# Mutating a minibinder against an iron transporter's substrate-binding protein

The target was the substrate-binding protein of an iron ABC transporter from the Bacteroidota/Chlorobiota group, or possibly one domain of it.

Target sequence: MTASRLAPLALALLLLSGCASDDRTPLVVYSPHGKEMLSAYEEAFEAANPGVDVQPIDMGAQDAYDRIRTERQNPQASVWWGAPQVTFARAAEEGLLAPFTPSWAGALDASSRDPEGRWYGTFLTPEGFLVNTETLDAAEMPRDWDDLLDPRWKDRVIIRTPLASGTMRAIWSAIIVRQPTEEAGFEWLARLDANTKSYAADPTQMYLGLARGTADVTLWNMPDAYLQAETNGYPFAFIVPSSGAPVLVDGIAIPEGAPQPELAKQFIEFVTSQEALLDQSRRFYRIPARTDIPQDSLPAWITSAEIRPMELDWSALADKEDAWMQRWDESVKGRGAAYLAE

Starting 92-residue minibinder: SIEEALEAVLARLDELMDEMQDAVDELYASPSEALIEEVKAVRDAIEEVRDQFKELLDAVPEDHELYDEIDFEFGYAEVAVENLDEVLAEHS

Predicted structure:
């Protein structure tokens, strides 16, 4: 009586045990790149490496930094995939990042990597002119930053407010720092304000105003300009200013003391290969930071641009950005003509 | 005519886009229940315009020379309504 009851229970326990087993090596990845991109590369890497369980954790770049810093005594992430260069630079200075050398390190401009090899650029975000191609002909297109100061642009410019936009804060900061003095930078912004029809608190309002032709031009980032053109059928083009554009760099790193450091390097090679970066440019509108991607392979919207980076100290600009945005809001916004008149 | 109807709906949309931009900018700058109600009213008016573009779109064959323009304006109004719903949810 007792032996027959134990045999069915023992068989059931064996079946449950066999079904619950997963012996794969975990690889934890912190990233803000979004569920679709993270899932695609998790699946692709696991297919190529059946013994690995990639565990992407979707979080913003600041949250990833804070978590890596908090976890420094017992690091949990093997790869940090996605943050602005200033965030990686800060983490590196704090000893949070391990040095490594990817096979493609030589294919990055110096501005797109850590000089001590603790982080490497993956994507570029150029900033410049976003134009409506139905309301402007080729002769009217702005070519460089100062063109938008000409009075012919009066009431033809829409601007996403820089207080809420990382893109616009970077543009304002670049404009200010490249002028001979800080005051000349604010005079430049005042001249632009005098031509500005409206400021949009929401980026979709900016896109709708531009697409409808209530304004002809704005200042924006190149990847989102083409994303909007493709997704909504807007007649948009992006123009890289001839004297140079601010270029934000997004990167990849290995936390200091990370688990699975050799597997982390393999994952990094996998998601940053030429093939992977081409896929990311086509599906996710990412501009590769690597300079060795064949031009014929890249989407035409990337190759036609002739990106010319400004040389900027982003860490130094980040220290002044809040004060500059506050001064612009208090003294210039909606008051450009008055500001110039003194 | 279809051309005359389209021109009227486009003129109405132009007015509403200006009202939308002003109301949304004011709502973000200084939230209030009065501005929330104004944004709702603009949102509802744009929805009516979207439906008018849909009626025009249904009234023309796909090879009509105005079909692509009407389809574009219908999609534009749809995006505007969706955006205003997101703005209102943000301030609820």
């Amino acid at each position: 009586m007792t032996a027959s009851r134990l045999a069915p229970l023992a068989l059931a326990l064996l079946l449950l045990s066999g079904c619950a087993s997963d012996d794969r090596t975990p690889l934890v990845v912190y990233s803000p790149h979004g569920k679709e991109m993270l899932s695609a590369y998790e699946e692709a890497f696991e297919a190529a490496n059946p013994g690995v369980d990639v565990q992407p954790i979707d979080m913003g770049a600041q949250d990833a930094y804070d978590r890596i810093r908090t976890e420094r005594q017992n690091p949990q992430a093997s790869v940090w995939w996605g943050a602005p260069q200033v965030t990686f630079a800060r983490a590196a200075e704090e000893g949070l990042l391990a040095p490594f050398t990817p096979s493609w390190a030589g294919a990055l401009d110096a501005s797109s990597r850590d000089p001590e090899g603790r982080w490497y650029g993956t994507f570029l975000t150029p900033e410049g002119f976003l134009v409506n191609t139905e309301t402007l002909d080729a002769a009217e297109m702005p070519r460089d930053w100062d063109d938008l100061l000409d009075p012919r642009w009066k009431d033809r410019v829409i601007i996403r407010t820089p207080l809420a936009s990382g893109t616009m804060r970077a543009i304002w900061s670049a404009i200010i720092v490249r002028q001979p003095t800080e005051e000349a930078g604010f005079e430049w912004l005042a001249r632009l304000d005098a031509n500005t029809k409206s400021y949009a608190a929401d980026p979709t309002q900016m896109y709708l105003g531009l697409a409808r032709g209530t304004a002809d031009v704005t200042l924006w980032n190149m990847p989102d300009a083409y994303l909007q053109a493709e997704t909504n059928g807007y007649p948009f083009a992006f123009i890289v200013p001839s004297s140079g554009a601010p270029v934000l760099v997004d990167g990849i790193a290995i936390p200091e003391g990370a688990p699975q450091p050799e597997l982390a390097k393999q994952f990094i090679e996998f998601v940053t290969s030429q093939e992977a970066l081409l896929d990311q440019s086509r599906r996710f509108y990412r501009i590769p930071a690597r300079t060795d991607i064949p031009q014929d392979s890249l989407p035409a919207w990337i190759t036609s641009a002739e990106i010319r980076p400004m040389e900027l100290d982003w860490s130094a600009l980040a220290d002044k950005e809040d004060a500059w945005m506050q001064r612009w809001d208090e003294s210039v916004k909606g008051r450009g003509a008055a500001y110039l008149a003194e | 005519s279809i051309e005359e109807a389209l021109e009227a709906v486009l003129a109405r949309l132009d007015e509403l886009m200006d009202e939308m931009q002003d109301a949304v900018d004011e709502l973000y700058a200084s939230p209030s229940e009065a501005l929330i109600e104004e944004v709702k009213a603009v949102r509802d008016a744009i929805e009516e315009v979207r439906d008018q573009f849909k009626e025009l779109l249904d009234a023309v064959p796909e090879d009509h020379e105005l079909y692509d323009e009407i389809d574009f304006e219908f999609g534009y109004a749809e995006v505007a309504v969706e955006n205003l719903d997101e703005v209102l949810a943000e301030h609820s």

The target site combined a helical stretch bearing T204, Q205, L208, G209 and R212 with a loop at S198–D202 and a patch at N232–P235. The binder faced it with helices 1 and 3. All structures and binding outcomes here came from computation, not experiment.

A script chose the mutations, building each variant on the template, meaning the best design so far.

## Y76→F and A80→V

Binder Y76 lay against target L208, A211 and R212 and hydrogen-bonded to the L208 backbone, while binder A80 only grazed L208. Following both mutations, the complex was predicted to be far more stable, and this variant became the template.

F76 lost the hydrogen bond but stayed against target L208 and R212, and V80 now pressed on L208. Better nonpolar coverage of that leucine probably helped, though neither mutation was tested alone.

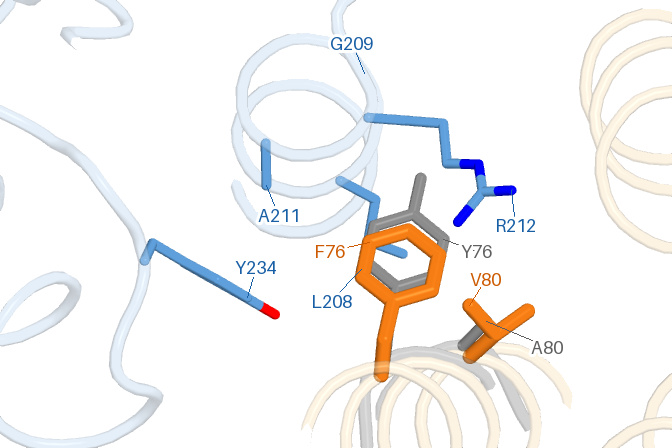
Y76→F and A80→V near target L208 and R212, with old side chains gray, new ones orange and target residues blue. The close-ups each come from a single predicted structure, whose polar contacts are dashed; the discussion ignores those that don't recur across predictions.

## N83→H

Binder N83 touched target T204 and hydrogen-bonded to Q205. Relative to the template, histidine strengthened the modelled association and was kept.

H83 retained both contacts and also reached target L208. Its ring may have filled this spot better than the smaller amide.

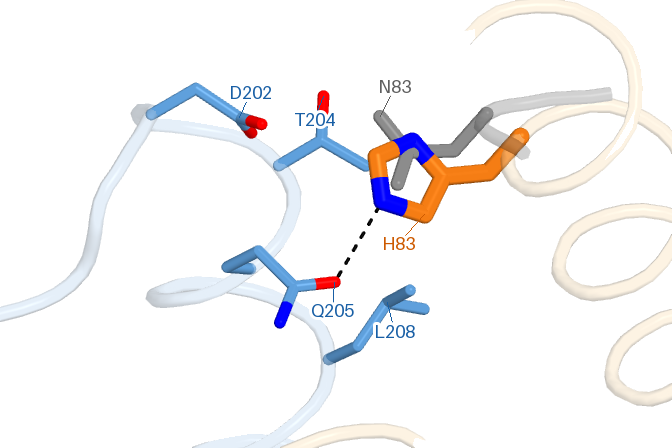
N83→H beside target T204, Q205 and L208.

## Q21→M and V79→N

Binder Q21 hydrogen-bonded to target Q205, and binder V79 brushed target L208, N232 and Y234. With these mutations applied, predicted binding went up, and both were carried forward.

M21 rested on target Q205 and G209, bonding to Q205 through its own backbone. N79 hydrogen-bonded to target N232 and Y234, which valine's side chain cannot do. Either change could explain the gain.

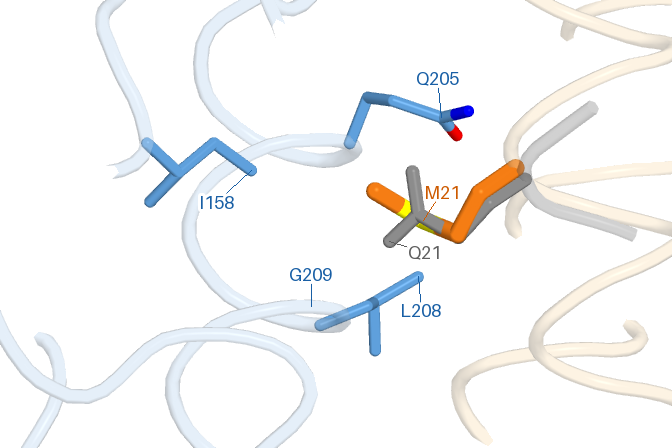
Q21→M near target Q205 and G209.

## D14→G, E73→Q and N79→S

Binder D14 and E73 formed salt bridges with target R212, while binder N79 bonded to target N232 and Y234. This variant ended up binding far worse in the prediction, so the template stood.

The salt bridges vanished, as did the hydrogen bonds from position 79. Removing the arginine's charge partners and shortening the asparagine probably outweighed the gains, which included a bridge from binder D18 to target K197.

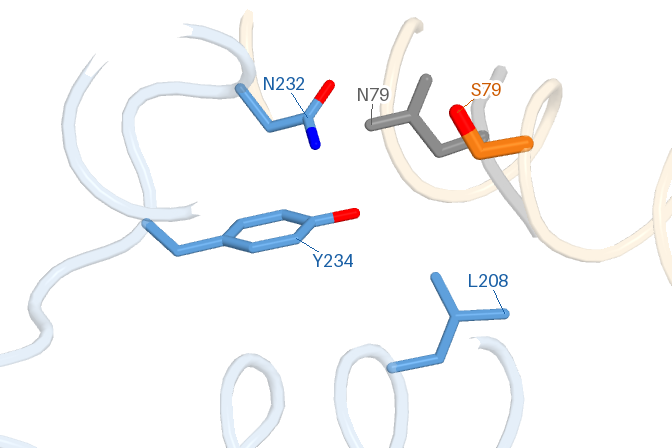
N79→S near target L208, N232 and Y234.

## H83→N

Binder H83 sat against target T204, Q205 and L208, hydrogen-bonding to Q205. Following the reversal, the computed complex was less stable, and histidine stayed.

N83 touched the same residues and even added a hydrogen bond to target D202, although binder M21 lost its backbone bond to Q205. The contacts offered no clear explanation, but both direct comparisons favored histidine.

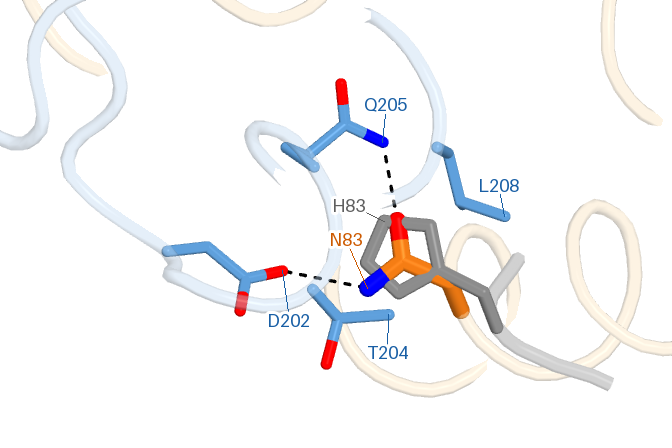
H83→N beside target D202, T204, Q205 and L208.

## M17→L, D25→I and V80→W

Binder M17 and V80 both leaned on target L208, with M17 also reaching R212. Binder D25 skimmed target Y199–A201 and Q205. Relative to the template, the trio greatly weakened the predicted association and was dropped.

The binder could not be placed reliably, leaving no contacts to interpret. Tryptophan may have been too bulky for the valine's space, but that remained a guess.

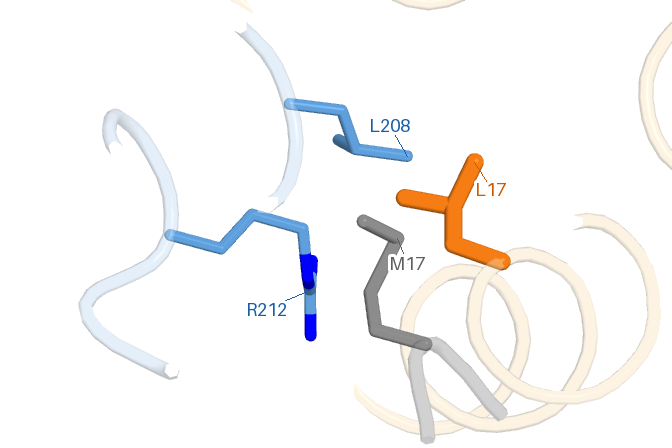
M17→L with target L208 and R212.

## V24→I and F76→Y

Binder V24 touched target Q205, and binder F76 lay against target L208, R212 and Y234. With both mutations applied, expected binding went down, and neither was kept.

Those contacts persisted, and Y76 regained its bond to the target L208 backbone, while binder H83 lost its bond to Q205. Burying a hydroxyl may have cost more than its hydrogen bond returned, though I24 could also have contributed.

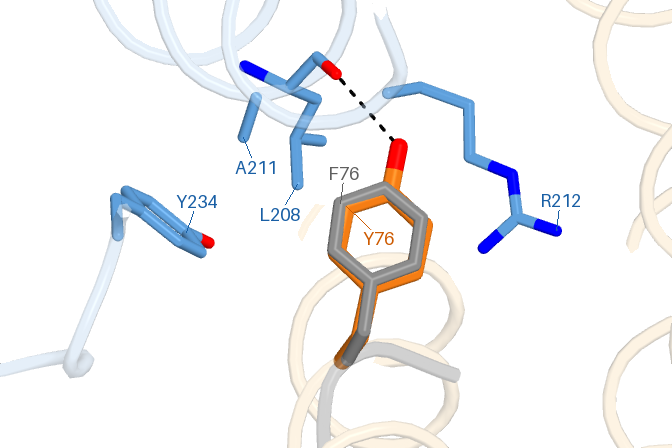
F76→Y beside target L208, R212 and Y234.

## D25→W

Binder D25 made only glancing contact with target Y199–A201 and Q205. With tryptophan there, the binder was predicted to bind far worse, and the template was unchanged.

W25 spread across target Y199–A201 and reached K333, while binder H83 no longer nestled against Q205. The large ring may have disturbed the fit despite touching more of the target.

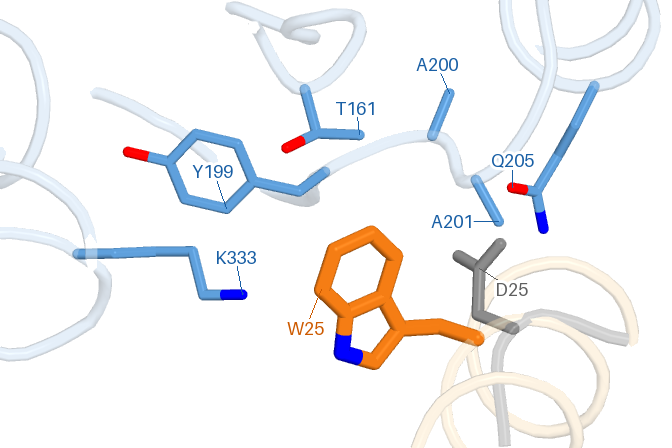
D25→W near target Y199, A200, A201 and K333.

## L13→N, M20→R and V80→I

Binder L13 rested on target R212, binder M20 grazed Q205, and binder V80 met L208. Following these mutations, the modelled complex was far less stable, and the variant was discarded.

R20 hydrogen-bonded to target Q205, and both R20 and I80 touched L208. However, N13 nearly lost contact with target R212, and binder M17 came away from L208. Weaker nonpolar packing along the target helix was a plausible cause.

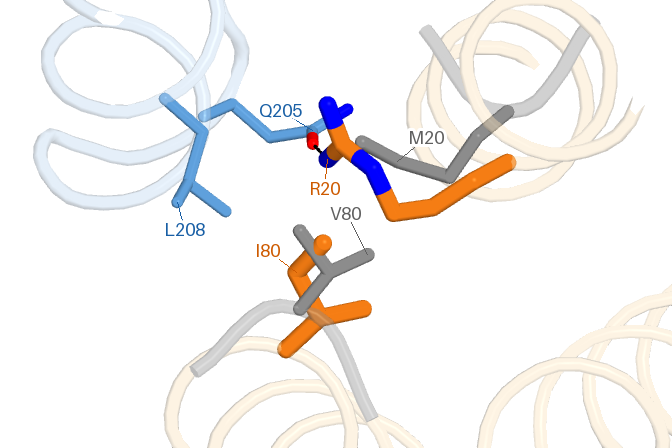
M20→R and V80→I near target Q205 and L208.

## M20→Y, D25→N and F72→Y

Binder M20 and D25 lightly touched target Q205, with D25 also skimming Y199–A201. Binder F72 lay against target Y234. Relative to the template, these mutations strengthened the computed association, and all three were adopted.

Y20 settled against target Q205 and L208. N25 hydrogen-bonded to target Q205 and the backbone of Y199 and A201, while binder Y72 kept only faint contacts. An amide both donates and accepts hydrogen bonds, which probably suited the loop, although the tyrosine's added packing at 20 could also explain the gain.

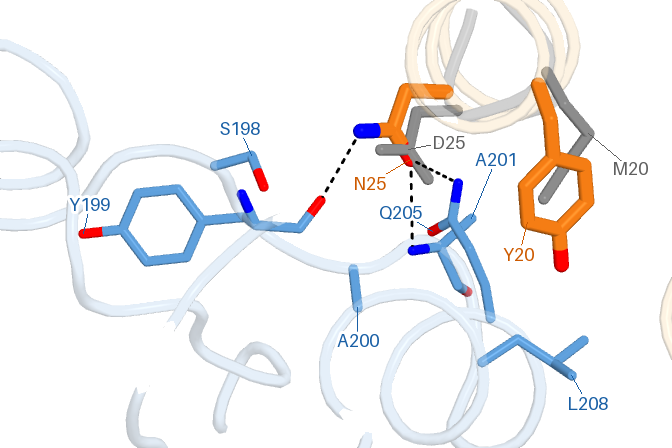
D25→N and M20→Y beside target Y199, A201, Q205 and L208.

## L10→I and V87→I

Binder L10 and V87 scarcely reached target R212 and D202, respectively. With both mutations applied, predicted binding stayed about flat, and the template was retained.

I10 remained marginal and I87 made no lasting contact, suggesting that these positions were too peripheral for conservative swaps to matter.

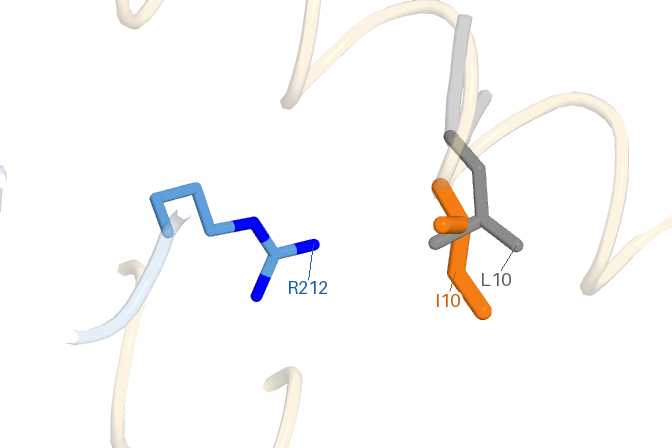
L10→I near target R212.

## D18→P

Binder D18 just brushed target T214. The proline variant ended up with about the same expected binding as before and was not adopted.

P18 had no consistent partner. Binder Y72 gained contact with target G233, while binder M17 lost L208. Proline often disrupts helices, but no net penalty appeared here.

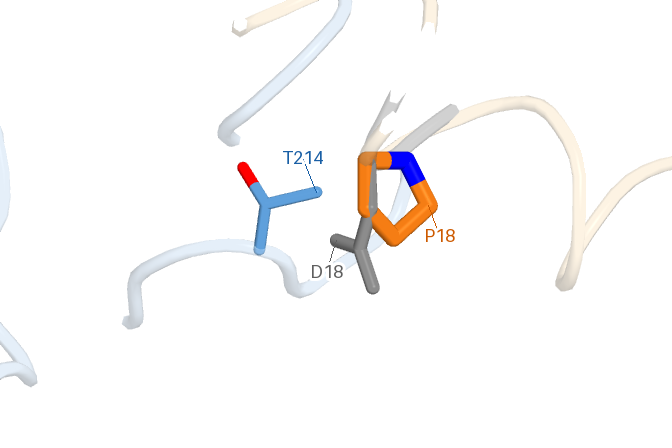
D18→P near target T214.

## Y20→L, E73→Q and N79→H

Binder Y20 covered target Q205 and L208, binder E73 paired with R212, and binder N79 bonded to N232 and Y234. Following these mutations, the complex was computed to be less stable, so the template stood.

L20 only grazed target Q205, Q73 replaced the salt bridge with a hydrogen bond, and H79 touched target N232 without the earlier bonds. Any of these losses might have mattered.

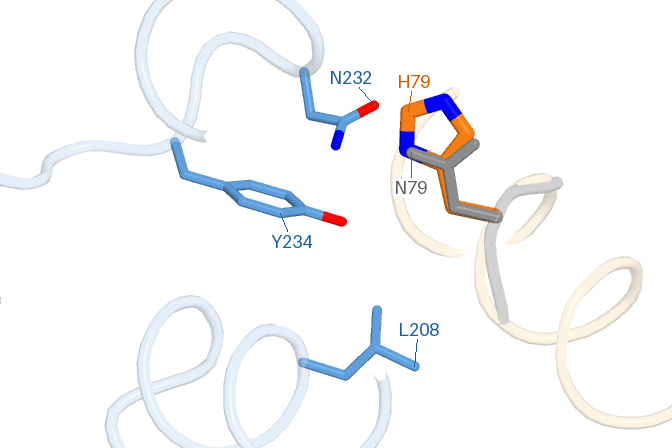
N79→H beside target N232 and Y234.

## L10→M, Y20→R and F76→Y

Binder L10 skirted target R212, binder Y20 met Q205 and L208, and binder F76 met L208, R212 and Y234. Relative to the template, the mutations weakened the predicted association and were left behind.

M10 stayed peripheral and Y76 again bonded to the target L208 backbone. R20 made only slight contact, and binder M17 and M21 lost packing, so a looser helix 1 may have been responsible.

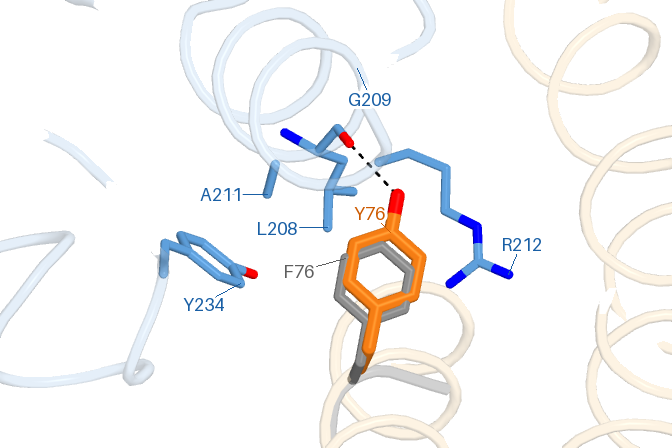
F76→Y near target L208, A211, R212 and Y234.

## The resulting design

The best design carried M20→Y, Q21→M, D25→N, F72→Y, Y76→F, V79→N, A80→V and N83→H. It was predicted to bind far better than the start, with a confidently modelled interface.

Final sequence: SIEEALEAVLARLDELMDEYMDAVNELYASPSEALIEEVKAVRDAIEEVRDQFKELLDAVPEDHELYDEIDYEFGFAENVVEHLDEVLAEHS

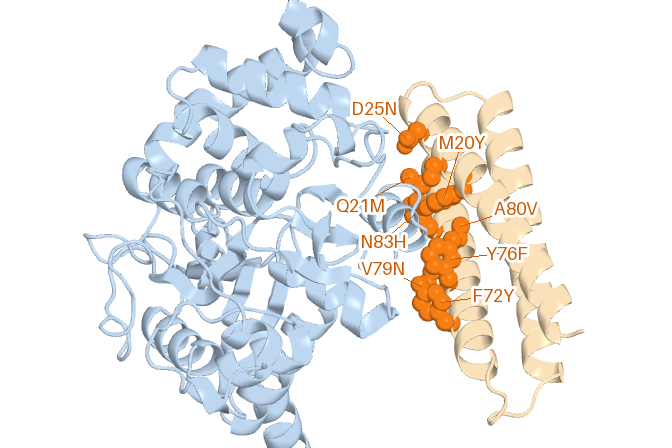
The final complex, with the target pale blue, the binder pale orange and side chains that differ from the start as orange spheres.

## What this target wants

The predictions favored surrounding target L208 with nonpolar and aromatic side chains: binder M17, Y20, F76 and V80. Nearby, binder M21 and V24 lay against target Q205. Target R212 was paired with acidic binder D14 and E73 and flanked by binder L13.

Around this core, the favored designs used polar groups: binder N25 for the target's Y199–A201 backbone, binder N79 for N232 and Y234, and binder Y28 and H83 for D202. Among the retained mutations, only histidine at 83 showed its benefit in isolation.

The predictions argued directly against tryptophan at binder position 25. Less certainly, because the mutations came in groups, they disfavored removing the acids at 14 and 73, replacing L13, Y20 or N79, restoring tyrosine at 76, or putting tryptophan at 80.